A tyrosine on one of the target's helices offers a binder both a broad ring to lean on and a hydroxyl for hydrogen bonding. The target is an Ariadne domain-containing protein from the grasses (Poaceae), and the binder is a 75-residue helical minibinder. All structures and binding outcomes here are computed, not measured.

Target: MRDGDWLTRAHQRLLVSRQVLSQSYAFAYYMFGGEVPTRPQERASLAVARNLFEDQQERLERHVEHLSKVLTADVPVLPEPEVVRAKQEAATLVKTVETLCGELYKCIQEELLTLLVEPMSIAAYRPDGPDRAKELAA

Starting binder: MSLQELLEELKEAFEDFVKNNGDPEELKEKLKEVIEELEERAEEDPDDEELKQKVKGLKPLLKFFYFSPVYFFSQ

The predicted pose of the binder on its target:
């Protein structure tokens, strides 16, 4: 019942997926909690990216919870037909959880990493209004 | 190495991980390099709150990359 069986592997996948989910909330808190872009197109793009990311988080959370319930049953004492069903359900849920984690990674890579890589043009970010140095090239 | 060069390397490592079954440890290593550089810049410019928020947002990603999407196809 230890290393090398499906139950141990499924518990390991659950543990990792909970860590992915937990870190995704910390990521989103800091990446989406800042100032809203002033330009309408930038604001709309951020809102779309945020909604997509949060939708994937919710989907991941539901499947992680379902996997947790399947694995919380006292599997070693179940009748053999119930163990077979639990094994099949866990395998399906693990595959789904891994797919959803991949979608989170793609969302970050495709939508959010650009926000980080766009130049840290921090010098152009001024709160002082009329004395704001207009963009360097103006 | 300039920050811009570090960010491009991170972007490449991220793309390799997501699209080409790249090594998640290489991505984490590049991410650490970027985070360290940004932390130094945040200390030098304490008024840059956006930079501080970006650093705080990046750190969770160090414990985030366990399942490459490509692994789903490369059994």
């Amino acid at each position: 019942m230890r290393d090398g069986d499906w139950l141990t592997r499924a518990h390991q996948r659950l543990l990792v997926s909970r860590q992915v989910l937990s870190q995704s909330y910390a990521f989103a808190y800091y990446m989406f909690g800042g100032e809203v872009p002033t330009r309408p197109q930038e604001r709309a793009s951020l809102a779309v990216a945020r909604n997509l990311f949060e939708d994937q988080q919710e989907r991941l959370e539901r499947h992680v919870e379902h996997l947790s319930k399947v694995l919380t049953a006292d599997v070693p004492v179940l009748p053999e037909p119930e163990v077979v069903r639990a094994k099949q359900e866990a395998a399906t849920l693990v595959k789904t959880v891994e797919t959803l984690c991949g979608e989170l990674y793609k969302c970050i890579q495709e939508e959010l990493l650009t926000l980080l890589v766009e130049p840290m043009s921090i010098a152009a970010y001024r709160p002082d209004g009329p004395d704001r140095a207009k963009e360097l090239a103006a | 190495m300039s920050l811009q060069e570090l960010l491009e390397e991170l972007k490449e490592a991220f793309e390799d991980f997501v699209k080409n079954n790249g090594d998640p440890e290489e991505l984490k290593e590049k991410l650490k390099e970027v985070i360290e550089e940004l932390e130094e810049r945040a200390e030098e410019d304490p008024d840059d709150e956006e930079l501080k928020q970006k650093v705080k947002g990046l750190k969770p990603l160090l414990k985030f990359f366990y399942f490459s999407p490509v692994y789903f196809f490369s059994q």

## Beside a ring pair

True or false: K56M+G57I+F73R is predicted to outperform the starting design? True, and all three mutations carry forward. Binder Gly57 only grazed target Phe27, Tyr30 and Met31, while isoleucine packs against them and Leu116. Met56 keeps the contact with target Tyr30, and Arg73 hardly engages. Filling a hydrophobic gap plausibly helps, though no mutation is tested alone.

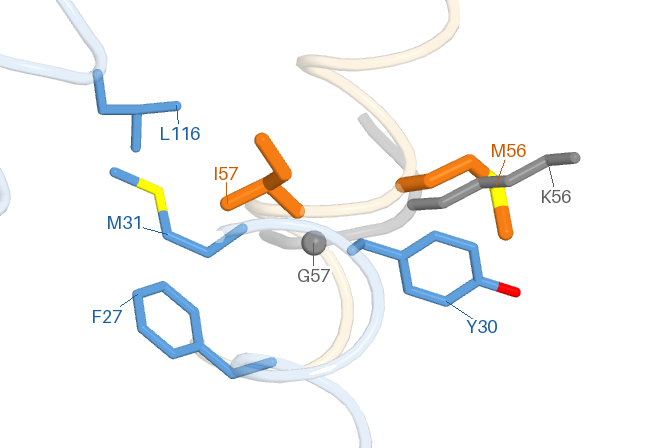
G57I and K56M near target Phe27, Tyr30, Met31 and Leu116, with old side chains gray, new ones orange and target residues blue. Only one of the repeated predictions is pictured each time, with dashes for its possible hydrogen bonds; some don't hold up in repeat predictions, and the text doesn't count them.

## Positions 18, 63 and 67

Does V18M+K63N+F67H hurt predicted binding? Yes, severely. The binder shifts: Met18 lacks valine's contact with target Lys106, the shorter Asn63 scarcely reaches Gln23, and His67 trades Gln19 for Gln23.

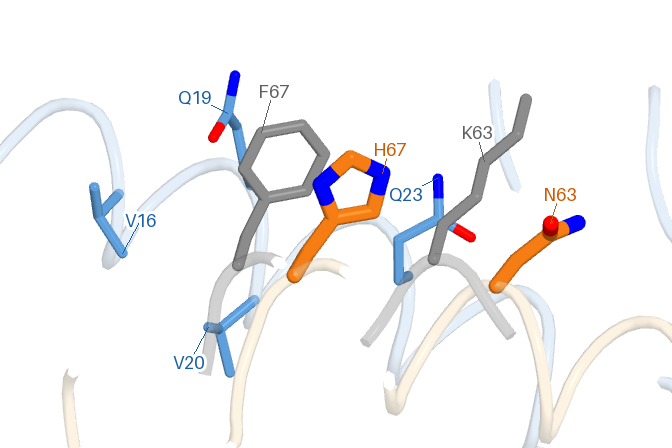
F67H and K63N beside target Val16, Gln19, Val20 and Gln23.

## A charge and a hydroxyl

Is L7I+P60E+F65Y expected to bind more tightly or more loosely than the best design so far? Far more loosely. Binder Ile7 adds target Ser121, and Tyr65 hydrogen-bonds to Gln109, but the pose moves. Glu60 puts a charge against target Ala26, Phe27 and Tyr30, which may cost more than the new contacts repay.

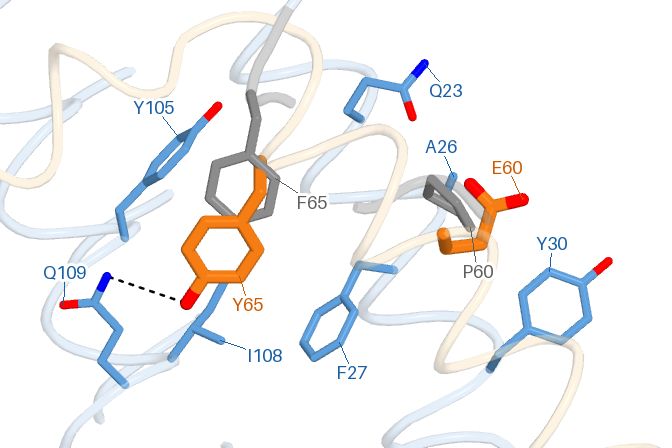
P60E and F65Y with target Ala26, Phe27, Tyr30, Tyr105 and Gln109.

## Moving lysines

How does K11L+E50K+K54M alter the modelled interaction? It weakens it. Binder Leu11 adds target Thr114, but Met54 loses Met120 and Lys50 finds no steady partner. As the binder shifts, its Leu58 leaves target Leu116 and its Phe65 leaves Tyr105, perhaps outweighing the gain.

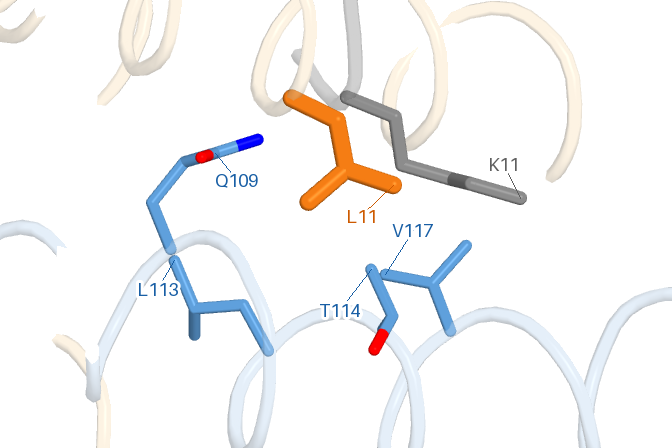
K11L near target Gln109, Leu113, Thr114 and Val117.

## The second helix

Imagine the best design so far with only P24A added: how would its predicted affinity compare? It would be lower. Neither residue at binder position 24 steadily touches the target, so direct contacts do not explain this. Proline's rigidity may help shape the binder.

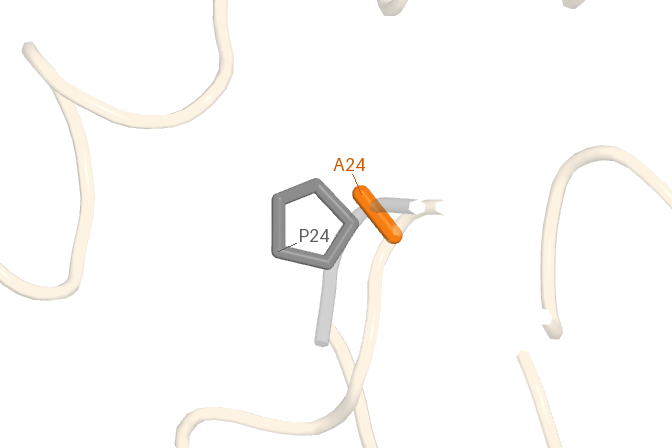
P24A, with no target residue close enough to draw.

## Position 61

True or false: L61K would outperform the best design so far in predicted binding? False, it falls far behind, with no reliable bound arrangement. Binder Leu61 rested on target Phe27. Burying lysine's charge in these oily surroundings is probably too costly.

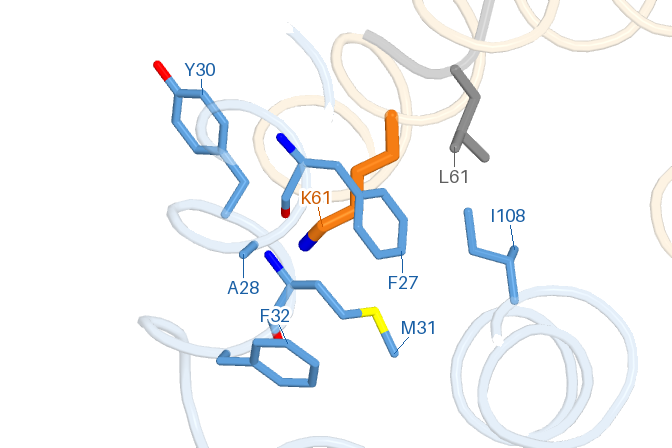
L61K laid onto the earlier pose, near target Phe27, Met31, Phe32 and Ile108.

## Small hydroxyl side chains

Does F14T+K63S+F67T harm computed binding? Yes, greatly, and the binder can no longer be placed with confidence. Its Phe14 had covered target Ile108, Gln109 and Leu113, while Lys63 met Gln23 and Phe67 met Gln19. Shrinking all three probably removes too much packing.

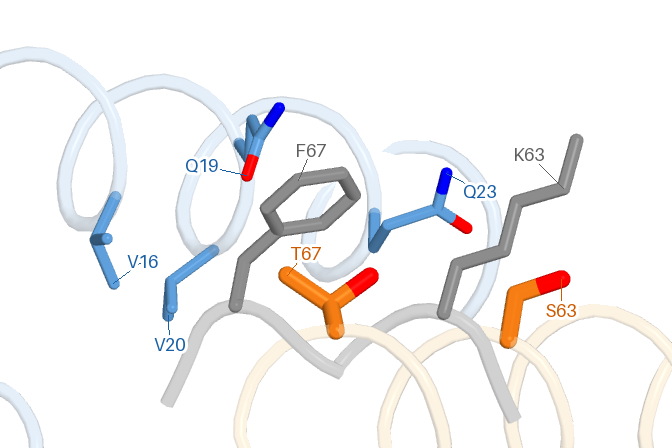
F67T and K63S beside target Val16, Gln19, Val20 and Gln23.

## Positions 53, 64 and 65

Should Q53R+F64L+F65V bind more tightly or more loosely? More tightly, by prediction, and these mutations are kept. Binder Gln53 only brushed the target, whereas the longer arginine hydrogen-bonds to the backbone of Tyr30 and Met31. Leu64 trades target Ser24 and Ile108 for Val20, retaining its backbone bond to Tyr105, which Val65 now just grazes. The binder resettles with Leu61 reaching target Ile108. New bonds, a better fit or both may be responsible.

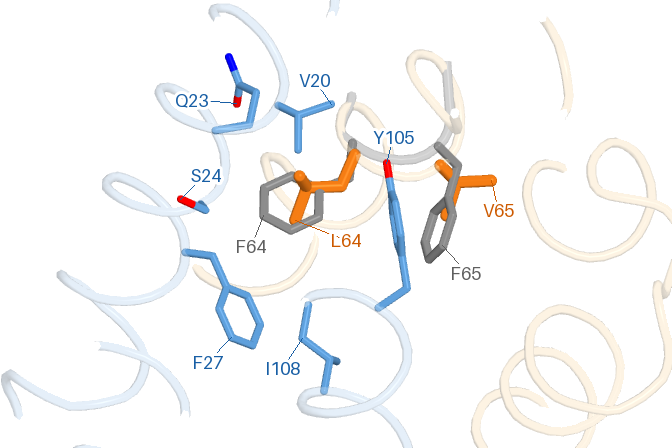
F64L and F65V among target Val20, Gln23, Ser24, Phe27, Tyr105 and Ile108.

## Two lysines and a tyrosine

What does Q4K+L58K+F67Y do to the predicted interaction? It diminishes it sharply. Binder Tyr67 still meets target Gln19, but Lys4 has no steady contact and Lys58 largely lets go of Leu116. The pose shifts, breaking binder Lys54's bond to that leucine's backbone. A charge beside the target leucine may be unwelcome.

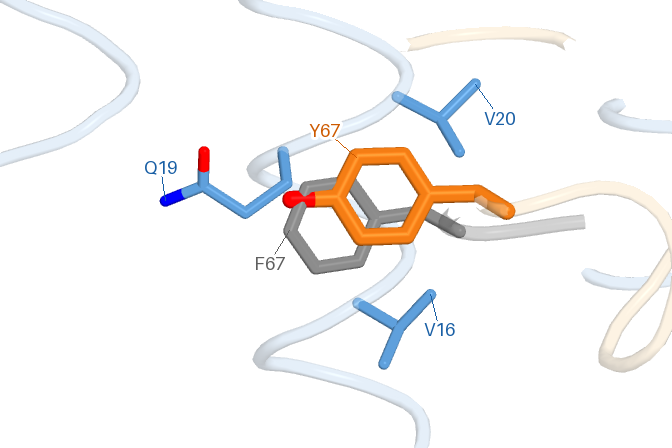
F67Y near target Val16, Gln19 and Val20.

## Positions 15, 54 and 67

Suppose the best design so far carries E15P+K54R+F67Q: how does its expected affinity compare? It is much lower. Binder Pro15 keeps target Gln109, Arg54 adds a backbone bond to Glu118, and Gln67 adds Val20. These gains do not explain the drop. Proline may strain the first helix, whose Phe14 loses target Tyr105.

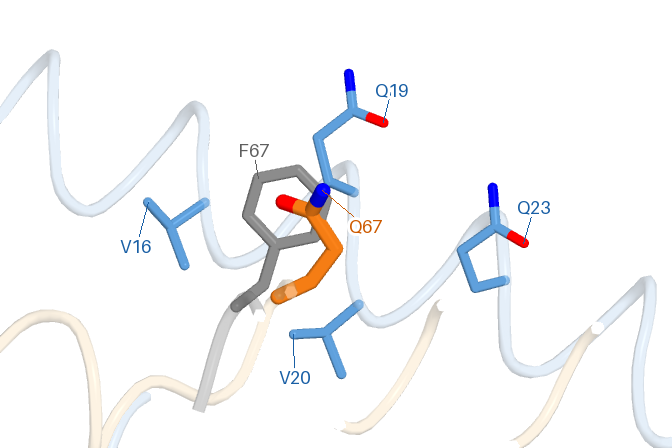
F67Q beside target Val16, Gln19, Val20 and Gln23.

## Positions 8, 57 and 72

True or false: E8Q+I57E+F72G is predicted to beat the best design so far? False, it does far worse, and no dependable pose emerges. Binder Glu8 had touched target Val117, and Phe72 had touched Arg13. The likeliest culprit is Glu57, a charge where isoleucine nestled among hydrophobic target residues.

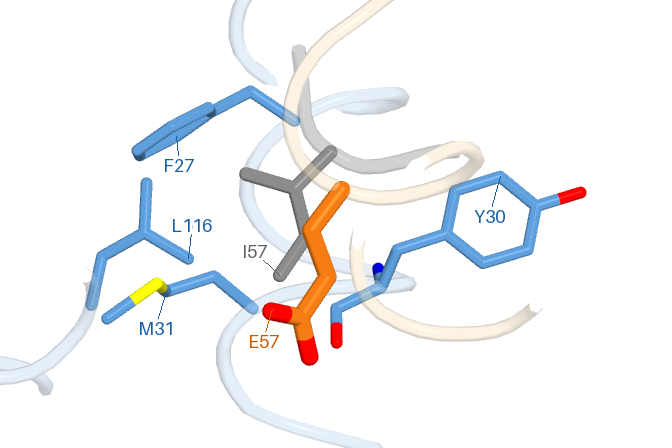
I57E laid onto the earlier pose, among target Phe27, Tyr30, Met31 and Leu116.

## A methionine and two glutamines

Does L7M+K54Q+P69Q hurt modelled binding? Yes, it does. Binder Met7 and Gln54 both reach target Met120, but Lys54's bond to the Leu116 backbone is gone, which may matter more. Gln69 loses proline's faint contact with target Tyr105.

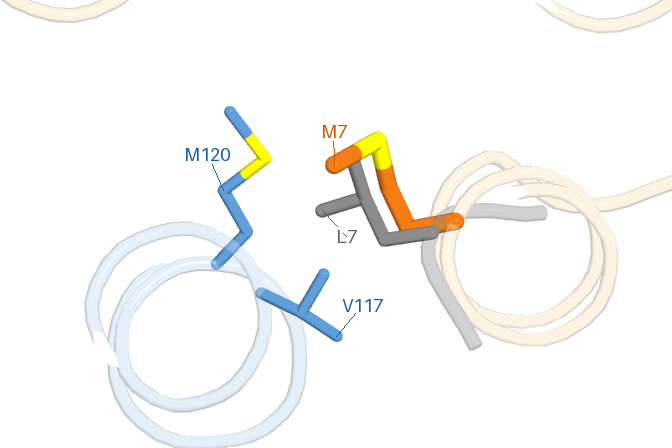
L7M beside target Val117 and Met120.

## Positions 15, 56 and 58

Is E15T+M56K+L58A predicted to bind more tightly or more loosely? Neither, it binds about as well and is not kept. Binder Thr15 adds a hydrogen bond to target Gln109, Lys56 touches Tyr30 as methionine did, and Ala58 loses Leu116. These effects may be small or may cancel.

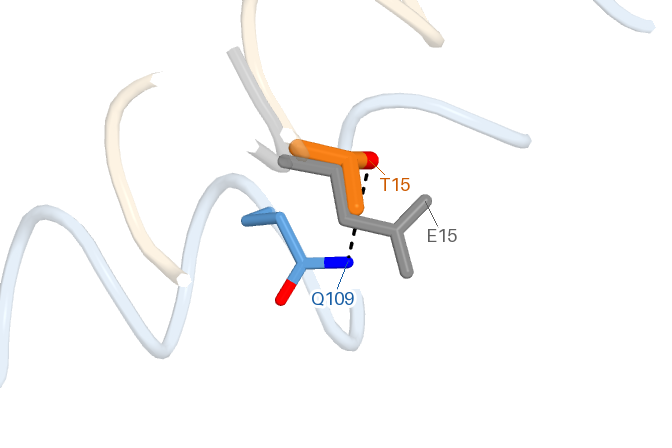
E15T beside target Gln109.

## The first helix

How does K11P change the computed interaction? It leaves its strength essentially unaltered, so Lys11 stays. Proline keeps target Val117 but gives up the hydrogen bond to Thr114. Binder Lys19 gains a salt bridge with target Glu110, possibly compensating.

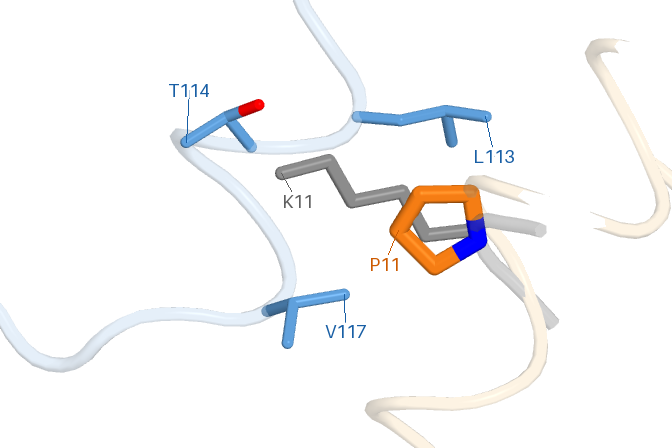
K11P near target Leu113, Thr114 and Val117.

## Reversing a charge

Picture the best design so far with just E15K: where would its predicted affinity fall? At roughly the same level, so Glu15 stays. Either side chain lies against the target's uncharged Gln109, suggesting that the sign of the charge matters little here.

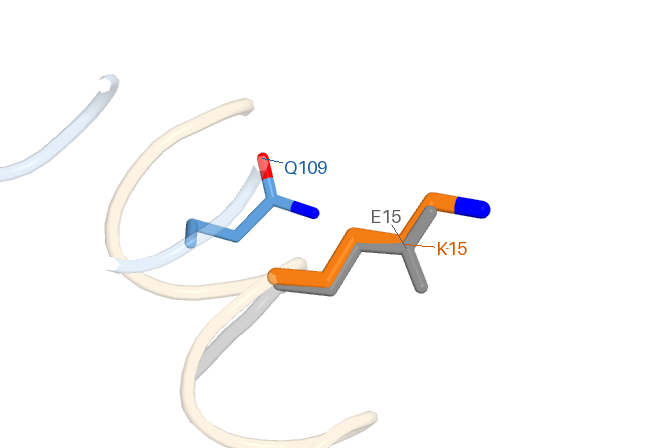
E15K beside target Gln109.

## Position 67

True or false: F67L is expected to outperform the best design so far? True, and it is carried forward. Leucine keeps phenylalanine's contact with target Gln19 and adds Val20, while binder Ser68 settles against Tyr105. Gln67 also reached target Val20 in a much poorer design, so that contact guarantees nothing. Leucine's compact, nonpolar shape probably suits the spot.

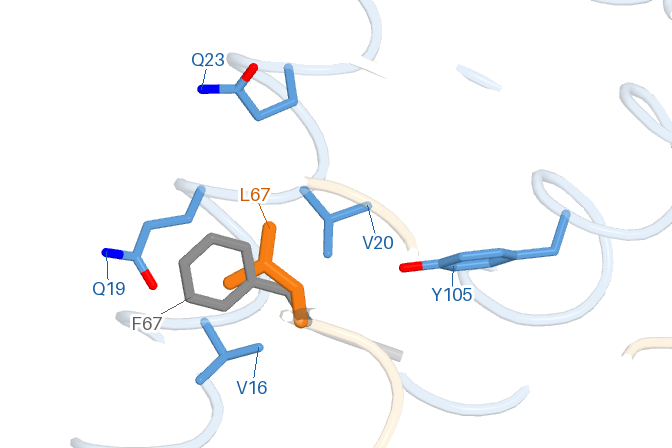
F67L among target Val16, Gln19, Val20, Gln23 and Tyr105.

## An isomer and two aspartates

Does I57L+V70D+R73D hurt predicted binding? No, it is essentially unchanged, and the mutations are not adopted. Binder Leu57 touches the same target residues as isoleucine. Asp70 loses target Val16 and Asp73 loses a faint contact with Arg13, suggesting that these tail contacts contribute little.

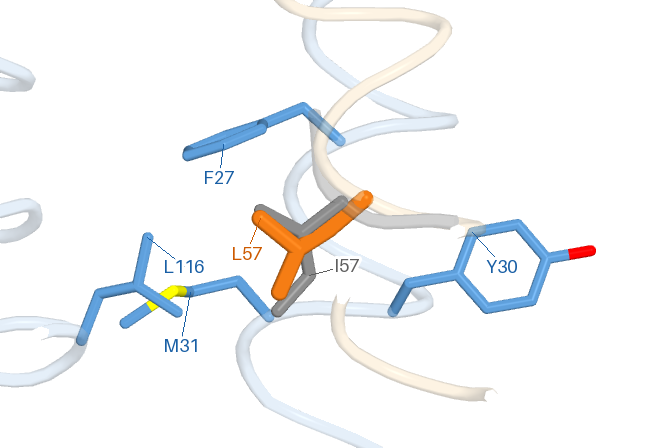
I57L among target Phe27, Tyr30, Met31 and Leu116.

## What the target wants

The best design overall carries Q53R+K56M+G57I+F64L+F65V+F67L+F73R. It is predicted to bind far better than the start, with a confidently modelled interface.

Final binder: MSLQELLEELKEAFEDFVKNNGDPEELKEKLKEVIEELEERAEEDPDDEELKRKVMILKPLLKLVYLSPVYFRSQ

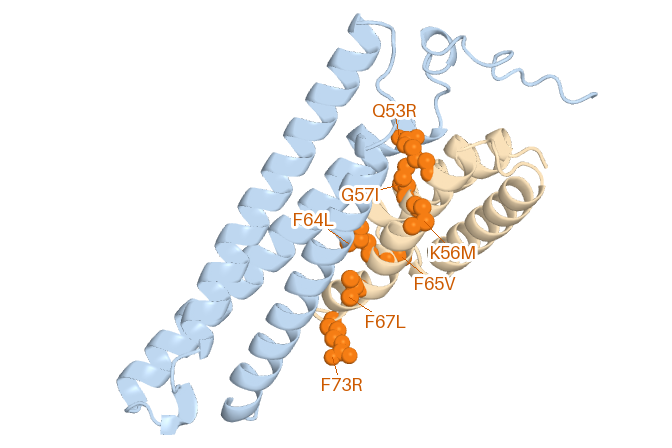
The final complex, with the target pale blue, the binder pale orange and side chains that differ from the start as orange spheres.

The predictions favor hydrophobic side chains along the binder's third helix: isoleucine or leucine at 57 against target Phe27, Tyr30, Met31 and Leu116, and leucine at 61 against Phe27 and Ile108. Leucines at 64 and 67 cover target Val20. Single mutations support the choices at 61 and 67, while the others rest on combined changes.

From the binder's first helix, Phe14, Phe17 and Val18 gather around target Tyr105, with Phe14 extending to Ile108 and Leu113. At the edges, the favored design uses long, basic Arg53 and Lys54 to hydrogen-bond to the target's backbone. Binder positions 11, 15, 56, 70 and 73 appear more tolerant.

The predictions disfavor lysine at binder position 61 and alanine in place of Pro24. Less certainly, since other mutations came along, they argue against charges at 57, 58 and 60, a small residue at 14, and polar side chains at 67. Extra contacts offer no assurance of better predicted binding when a design also puts charge into the hydrophobic center of the interface.